# Substitutions in an antibody Fv against a Corynebacterium transporter

The starting design is an antibody Fv modelled against a largely helical, acidic surface of a Corynebacterium transporter, possibly a single domain of it.

Target: MTKNYNISGQSSEVAVDSLIDEVRLVEGTFDVTVEPNEGRMTVSGENFTDADIVAAAEHAGFTILSPDTP

Starting design: VH: EVQLVQSGAEVKKPGASVKVSCKASGYDFTFSSIHWVRQAPGQGLEWIGYINTFTGIPTYRRKFQGRVTMTADTSTSTVYMELSSLRSEDTAVYYCARYLRRSGTLGLAYWGQGTLVTVSS VL: DVQVTQSPSSLSASVGDRVTITCRSSQSLHPKKLKYYFSWYLHKPGKAPQLLIYELSKRASGVPDRFSGSGSGTDFTLTISSLQPEDFATYYCQQQYQRLMTFGQGTKVEIK

This is the structural model for those sequences.
Amino acid sequence: MTKNYNISGQSSEVAVDSLIDEVRLVEGTFDVTVEPNEGRMTVSGENFTDADIVAAAEHAGFTILSPDTP
Amino acid sequence: EVQLVQSGAEVKKPGASVKVSCKASGYDFTFSSIHWVRQAPGQGLEWIGYINTFTGIPTYRRKFQGRVTMTADTSTSTVYMELSSLRSEDTAVYYCARYLRRSGTLGLAYWGQGTLVTVSS
Amino acid sequence: DVQVTQSPSSLSASVGDRVTITCRSSQSLHPKKLKYYFSWYLHKPGKAPQLLIYELSKRASGVPDRFSGSGSGTDFTLTISSLQPEDFATYYCQQQYQRLMTFGQGTKVEIK
């Protein structure tokens, strides 16, 4: 499966590399790409959860934004 | 040249704490995670945890949760590992090691020289 | 936590012998993760560990081509095709899973 996330955080090379590294360590993730100018991260894999991605992003200093609130 | 230089040997009594430093040089300190690995006499390598040096956020092996604290000081390019409530079983050589991220060799490619911590009554 | 079991725990061999060390993990990595998260290390007394093999089968910088790694699922192998005097050491496999690293218990290779 492939999921897109809106992200907030630094756009520097080191920050993006840190984000990719932390998300890549989540069980079930295969590939991670980040488009920092668009504030977007794309994750492909099997059986990963949004909660795990949110936690990994926070470890890298990023916030996963929620575009929809009830 | 990438180097990780650790603080010197320590002798501690049971119940005390020890804080080992690991000073990095030769690369951008925030581009890598720093891992801690120990080896007790006659035993194998045991992973303790790592710290993301960009964020300062650590992850610990469950066995050490509650006794270990890792911190990073970007101004001095130094990581610290503090182990509390020491027991004789904590006698070991403690290593810091640099984990290379996806842009390099994925693994613990660079190691500190090791710090002997002896816990004896 | 993931457990990784190495075999044998020790061996004696002569210079020039082919040596094989195996690791078995309690947790299977997805095939797309294997090439990223399985490594082998060499450790000699009084020295820091040295990375030999990363990403399952890639040799680290400066590692001779007599060292090779392979594996799939839960079974992983380090091979030394022609043992040299400088190769007596303890060898460790290492798996990364869910942010956690796990080392095998080690295999001591002694020159006969």

Numbering is sequential along each chain. VH covers target Val14, Ser18, Glu22 and His59, while VL meets target Arg24, Leu25, Glu27 and Phe30. All structures and outcomes here are computational predictions, not measurements.

## Isoleucine in place of VH Thr55, glutamine of VH Thr59, tyrosine of VL His30, leucine of VL Lys33

Is this variant expected to keep, gain or lose binding?

Result: It is likely to lose binding. Originally, VH Thr55 hydrogen-bonds to the target His59 backbone, VL His30 to target Glu46, and VL Lys33 to target Thr29 and the Arg24 backbone. Isoleucine and leucine side chains cannot form such bonds, but the variant has no reliable placement, so the cause is uncertain.

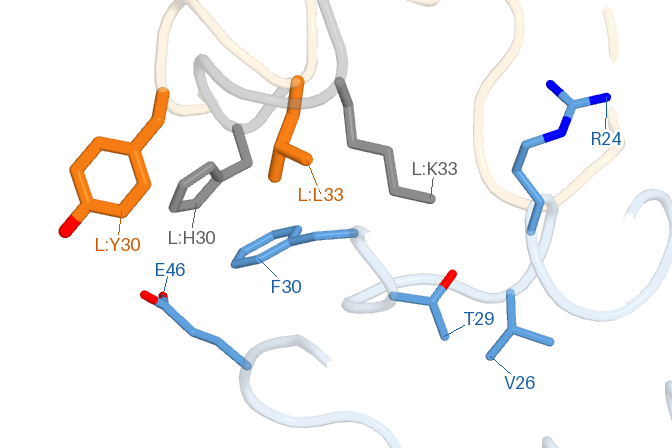
VL Leu33 and Tyr30 (orange) replace lysine and histidine (gray), overlaid on the earlier pose near target Arg24, Thr29, Phe30 and Glu46 (blue). Dashes in these pictures mark polar contacts in a single prediction; some don't hold up in repeat predictions, and the text doesn't count them.

## Arginine in place of VH Ser33, leucine in place of VH Thr55, VL Lys33 and VL Arg99

Do these substitutions undermine what the starting design does well?

Result: Yes, predicted binding weakens. The leucines remove hydrogen-bonding groups and the salt bridge from VL Arg99 to target Glu22. That may matter, but the docking is uncertain and no substitution is isolated.

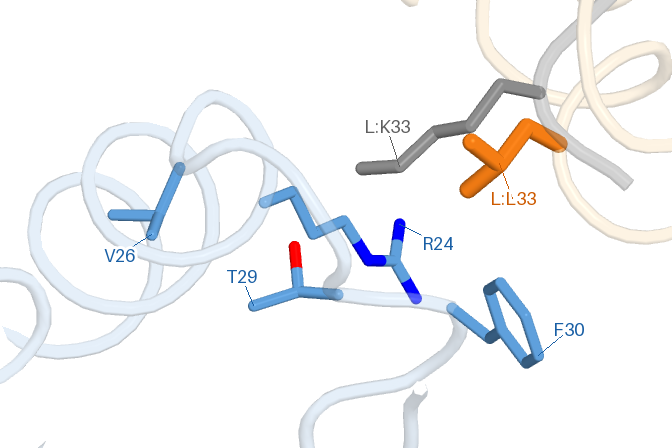
Leucine in place of VL Lys33, with target Arg24, Thr29 and Phe30.

## Arginine in place of VL Gln96, lysine in place of VL Gln98

Does this pair loosen the binder's hold?

Result: No, the predicted hold becomes firmer, and this variant becomes the current lead. VL Arg96 packs against target Leu25, which glutamine only grazes. VL Lys98 keeps the contact with target Glu27 and adds a salt bridge. These gains plausibly outweigh a lost hydrogen bond between VH Asn52 and target Glu22.

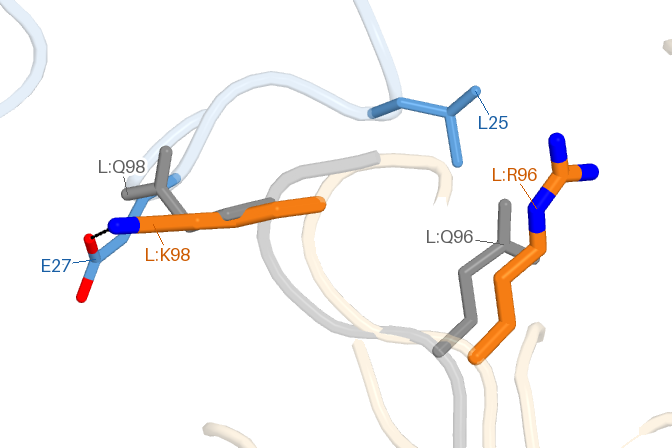
VL Arg96 and Lys98 replace glutamines, with target Leu25 and Glu27.

## Threonine in place of VH Tyr99

Should we expect binding to hold, rise or fall?

Result: It is predicted to fall. VH Tyr99 only brushes target Asp21, and the variant cannot be placed reliably, so the contacts do not explain the loss.

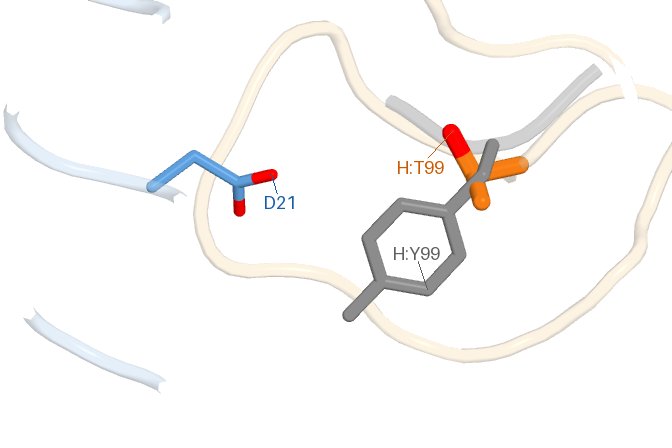
Threonine in place of VH Tyr99, with target Asp21.

## Glutamine in place of VH Thr55, tyrosine of VH Ser103, tryptophan of VL Tyr36 and VL Arg96

Does this set undermine the current lead?

Result: Yes, modelled binding declines. In the lead, VH Thr55 rests on target Ala60 and VL Arg96 on target Leu25, while the other two positions make marginal contact. The larger side chains may fit poorly, though there is no dependable pose to confirm this.

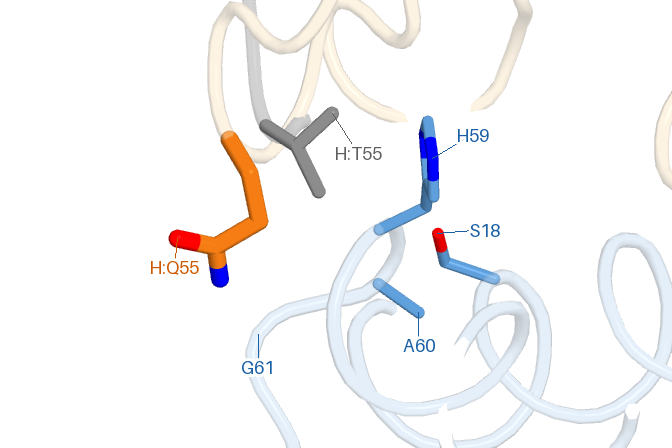
Glutamine in place of VH Thr55, with target Ser18, His59, Ala60 and Gly61.

## Glutamine in place of VH Ser33

Does this substitution reduce the hold on the target?

Result: No, the computed hold strengthens, and the substitution is carried forward. Serine makes no steady contact, whereas the longer glutamine just reaches target Asp21 and Glu22. VH Phe31 gains packing against target Gln10, Ala15 and Ser18, as VH Phe54 leaves target Val14 and Ala15. The benefit may therefore be partly indirect.

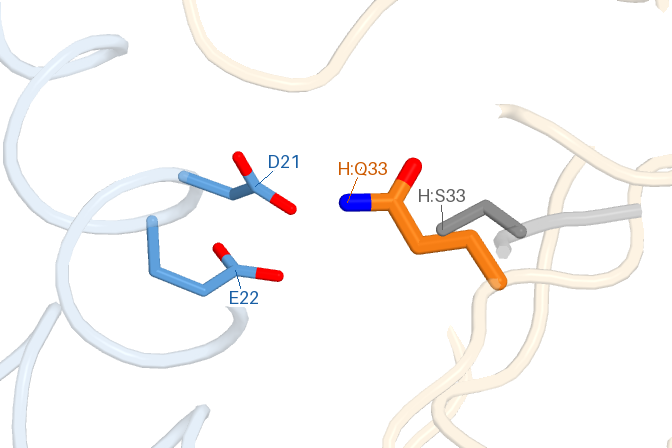
Glutamine in place of VH Ser33, with target Asp21 and Glu22.

## Glutamine in place of VL Arg96 and VL Lys98

Is this variant likely to keep, gain or lose binding?

Result: A large loss is predicted. The glutamines still lie against target Leu25 and Glu27, but the salt bridge to Glu27 disappears. This suggests that charge matters here beyond packing alone.

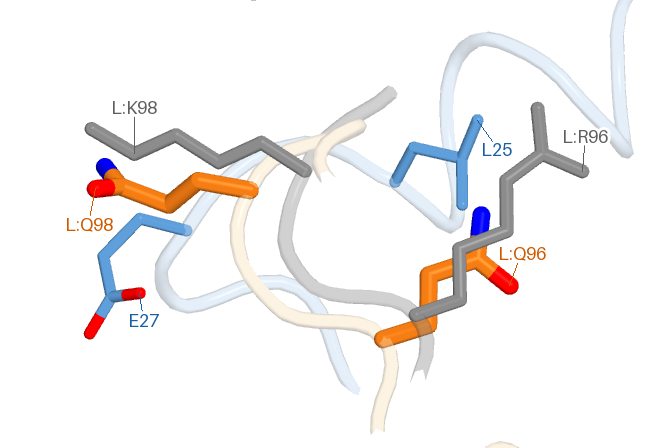
Glutamines in place of VL Arg96 and Lys98, with target Leu25 and Glu27.

## Histidine in place of VH Asn52

Does histidine undermine what the current lead achieves?

Result: No, it is predicted to build on it, giving a new lead. Histidine preserves the hydrogen bond to target Ser18 and also packs against target Ala60. Its polar ring seems suited to doing both jobs.

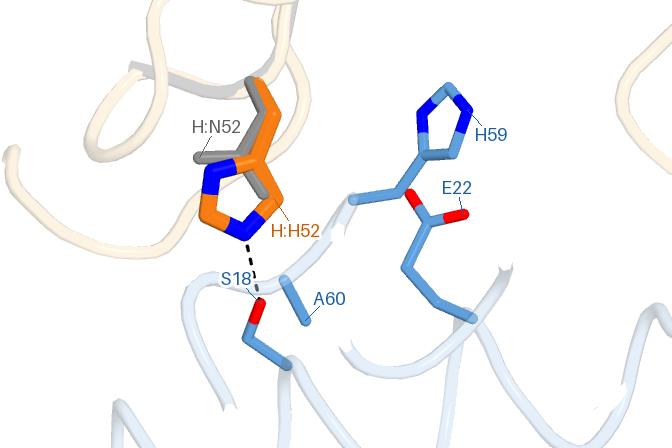
Histidine in place of VH Asn52, with target Ser18, Glu22, His59 and Ala60.

## Phenylalanine in place of VL Tyr36

Does removing this hydroxyl loosen the hold?

Result: No, the predicted hold is about the same, and the lead keeps tyrosine. Tyrosine lies against target Arg24 and hydrogen-bonds to target Asp31, while phenylalanine only skims target Arg24 and Phe30. The hydrogen bond appears dispensable.

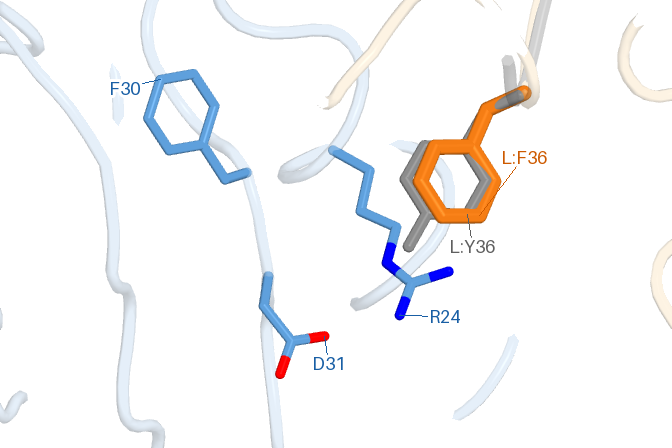
Phenylalanine in place of VL Tyr36, with target Arg24, Phe30 and Asp31.

## Serine in place of VH Gln33, asparagine of VH His52, arginine of VH Tyr99, glutamine of VL Lys98

Is binding expected to stay level, improve or decline?

Result: It is predicted to decline sharply. Three substitutions reverse adopted changes, removing among them the histidine on target Ala60 and the lysine paired with target Glu27. Without a trustworthy pose, their share cannot be separated from that of VH Arg99.

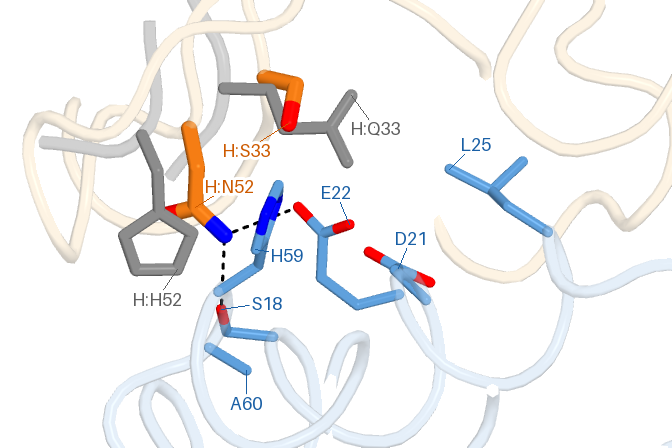
VH Asn52 and Ser33 replace histidine and glutamine, with target Ser18, Asp21, Glu22 and Ala60.

## Isoleucine in place of VH Phe31, asparagine of VH Gln33, valine of VH His52 and VL Lys98

Do these substitutions undercut the current lead?

Result: Yes, predicted binding drops. All four new side chains make only glancing contact. The broad packing of VH Phe31 goes, along with the hydrogen bond to target Ser18 and the salt bridge to target Glu27. VH Arg101 also loses its salt bridge to target Asp21. VH Phe54 regains target Val14 and Ala15, apparently too little to compensate.

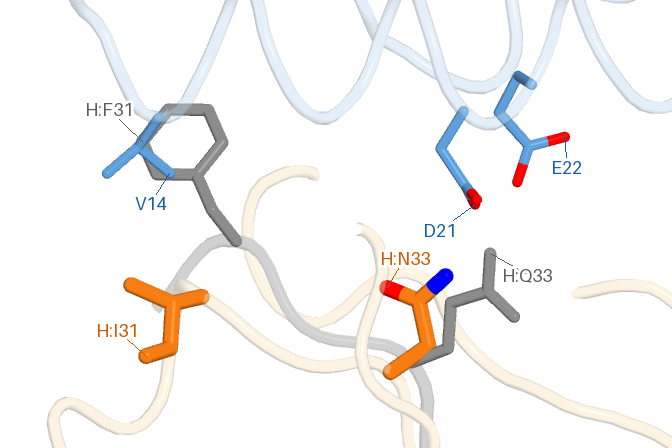
VH Ile31 and Asn33 replace phenylalanine and glutamine near target Val14, Asp21 and Glu22, with the old binder overlaid on the new pose.

## Tryptophan in place of VL Tyr36

Does a larger ring reduce the hold?

Result: No, the modelled hold is essentially unaffected, and the lead stands. Tryptophan keeps the packing against target Arg24 without the bond to target Asp31, again suggesting that this bond adds little.

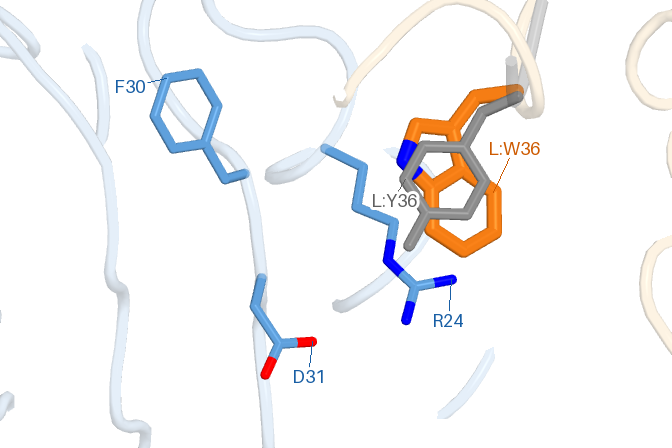
Tryptophan in place of VL Tyr36, with target Arg24, Phe30 and Asp31.

## Leucine in place of VH Phe31

Would you expect this variant to keep, gain or lose binding?

Result: It is expected to lose heavily. Phenylalanine spans target Gln10, Val14, Ala15 and Ser18, but leucine retains only Val14. VH His52 also loses its hydrogen bond to target Ser18. Despite some new packing elsewhere, a branched side chain seems a poor substitute for the broad, flat ring.

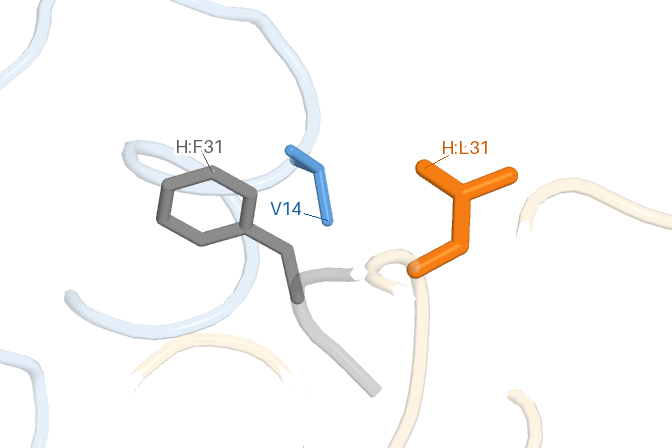
Leucine in place of VH Phe31 near target Val14, with the old binder overlaid on the new pose.

## Valine in place of VH Thr105, glutamate of VL Lys32 and VL Tyr36, isoleucine of VL Met101

Does this combination undermine the current lead?

Result: No, predicted binding improves, and all four are carried forward. VL Glu36 trades tyrosine's contacts for a salt bridge with target Arg24. VL Glu32 gives up lysine's packing against target Phe30, and VL Tyr37 loses its contacts with target Arg24. The other two positions make no steady contact before or after. The new charge pair is a plausible cause, but no variant isolates it.

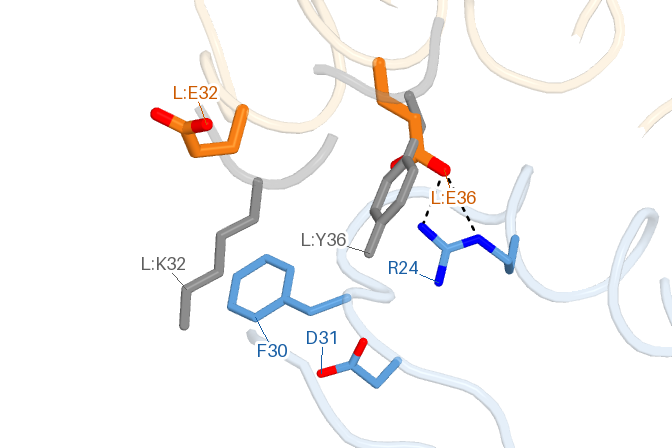
Glutamates in place of VL Tyr36 and Lys32, with target Arg24, Phe30 and Asp31.

## Asparagine in place of VH His52

Does asparagine here loosen the hold?

Result: Yes, the predicted hold is greatly reduced, so histidine stays. Asparagine still hydrogen-bonds to target Ser18 and adds a bond to the target His59 backbone, but loses the packing against target Ala60. The ring's fit appears worth more than the extra bond.

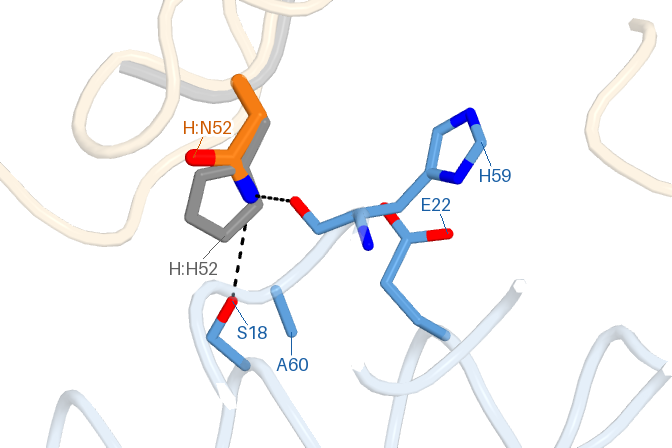
Asparagine in place of VH His52, with target Ser18, Glu22, His59 and Ala60.

## The resulting design and what the target wants

The best design carries VH Gln33, His52 and Val105 with VL Glu32, Glu36, Arg96, Lys98 and Ile101. It is predicted to bind far better than the start, with a confidently modelled interface.

Final design: VH: EVQLVQSGAEVKKPGASVKVSCKASGYDFTFSQIHWVRQAPGQGLEWIGYIHTFTGIPTYRRKFQGRVTMTADTSTSTVYMELSSLRSEDTAVYYCARYLRRSGVLGLAYWGQGTLVTVSS VL: DVQVTQSPSSLSASVGDRVTITCRSSQSLHPEKLKEYFSWYLHKPGKAPQLLIYELSKRASGVPDRFSGSGSGTDFTLTISSLQPEDFATYYCQQRYKRLITFGQGTKVEIK

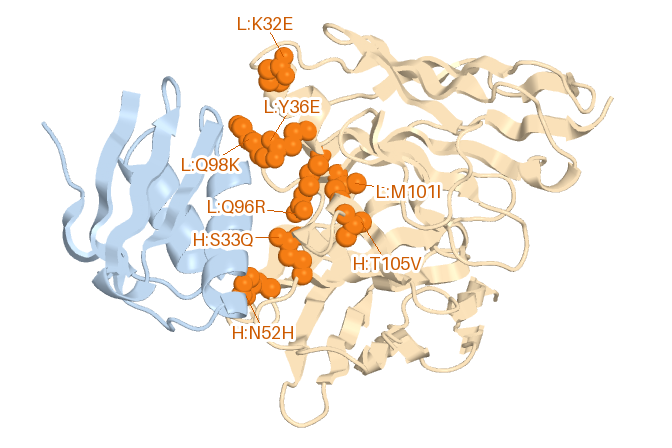
The final complex, with the target pale blue, the binder pale orange and side chains that differ from the start as orange spheres.

In VH, the predictions favor an aromatic ring at position 31 across target Val14, Ala15 and Ser18, and histidine at 52 to bond with target Ser18 while covering Ala60. They also prefer glutamine to serine at VH 33, where it hydrogen-bonds to target Glu22 in the final model.

In VL, they favor long, positive side chains at 96 and 98, tested as a pair, beside target Leu25 and Glu27. VL 36 tolerates different aromatic rings, and glutamate there pairs with target Arg24 as part of a favorable combination.

The predictions argue against leucine at VH 31, asparagine at VH 52, threonine at VH 99 and neutralizing the VL 96 and 98 pair. Replacing the hydrogen-bonding VH Thr55 or VL Lys33 also looks risky, though that evidence comes only from combined substitutions with uncertain poses.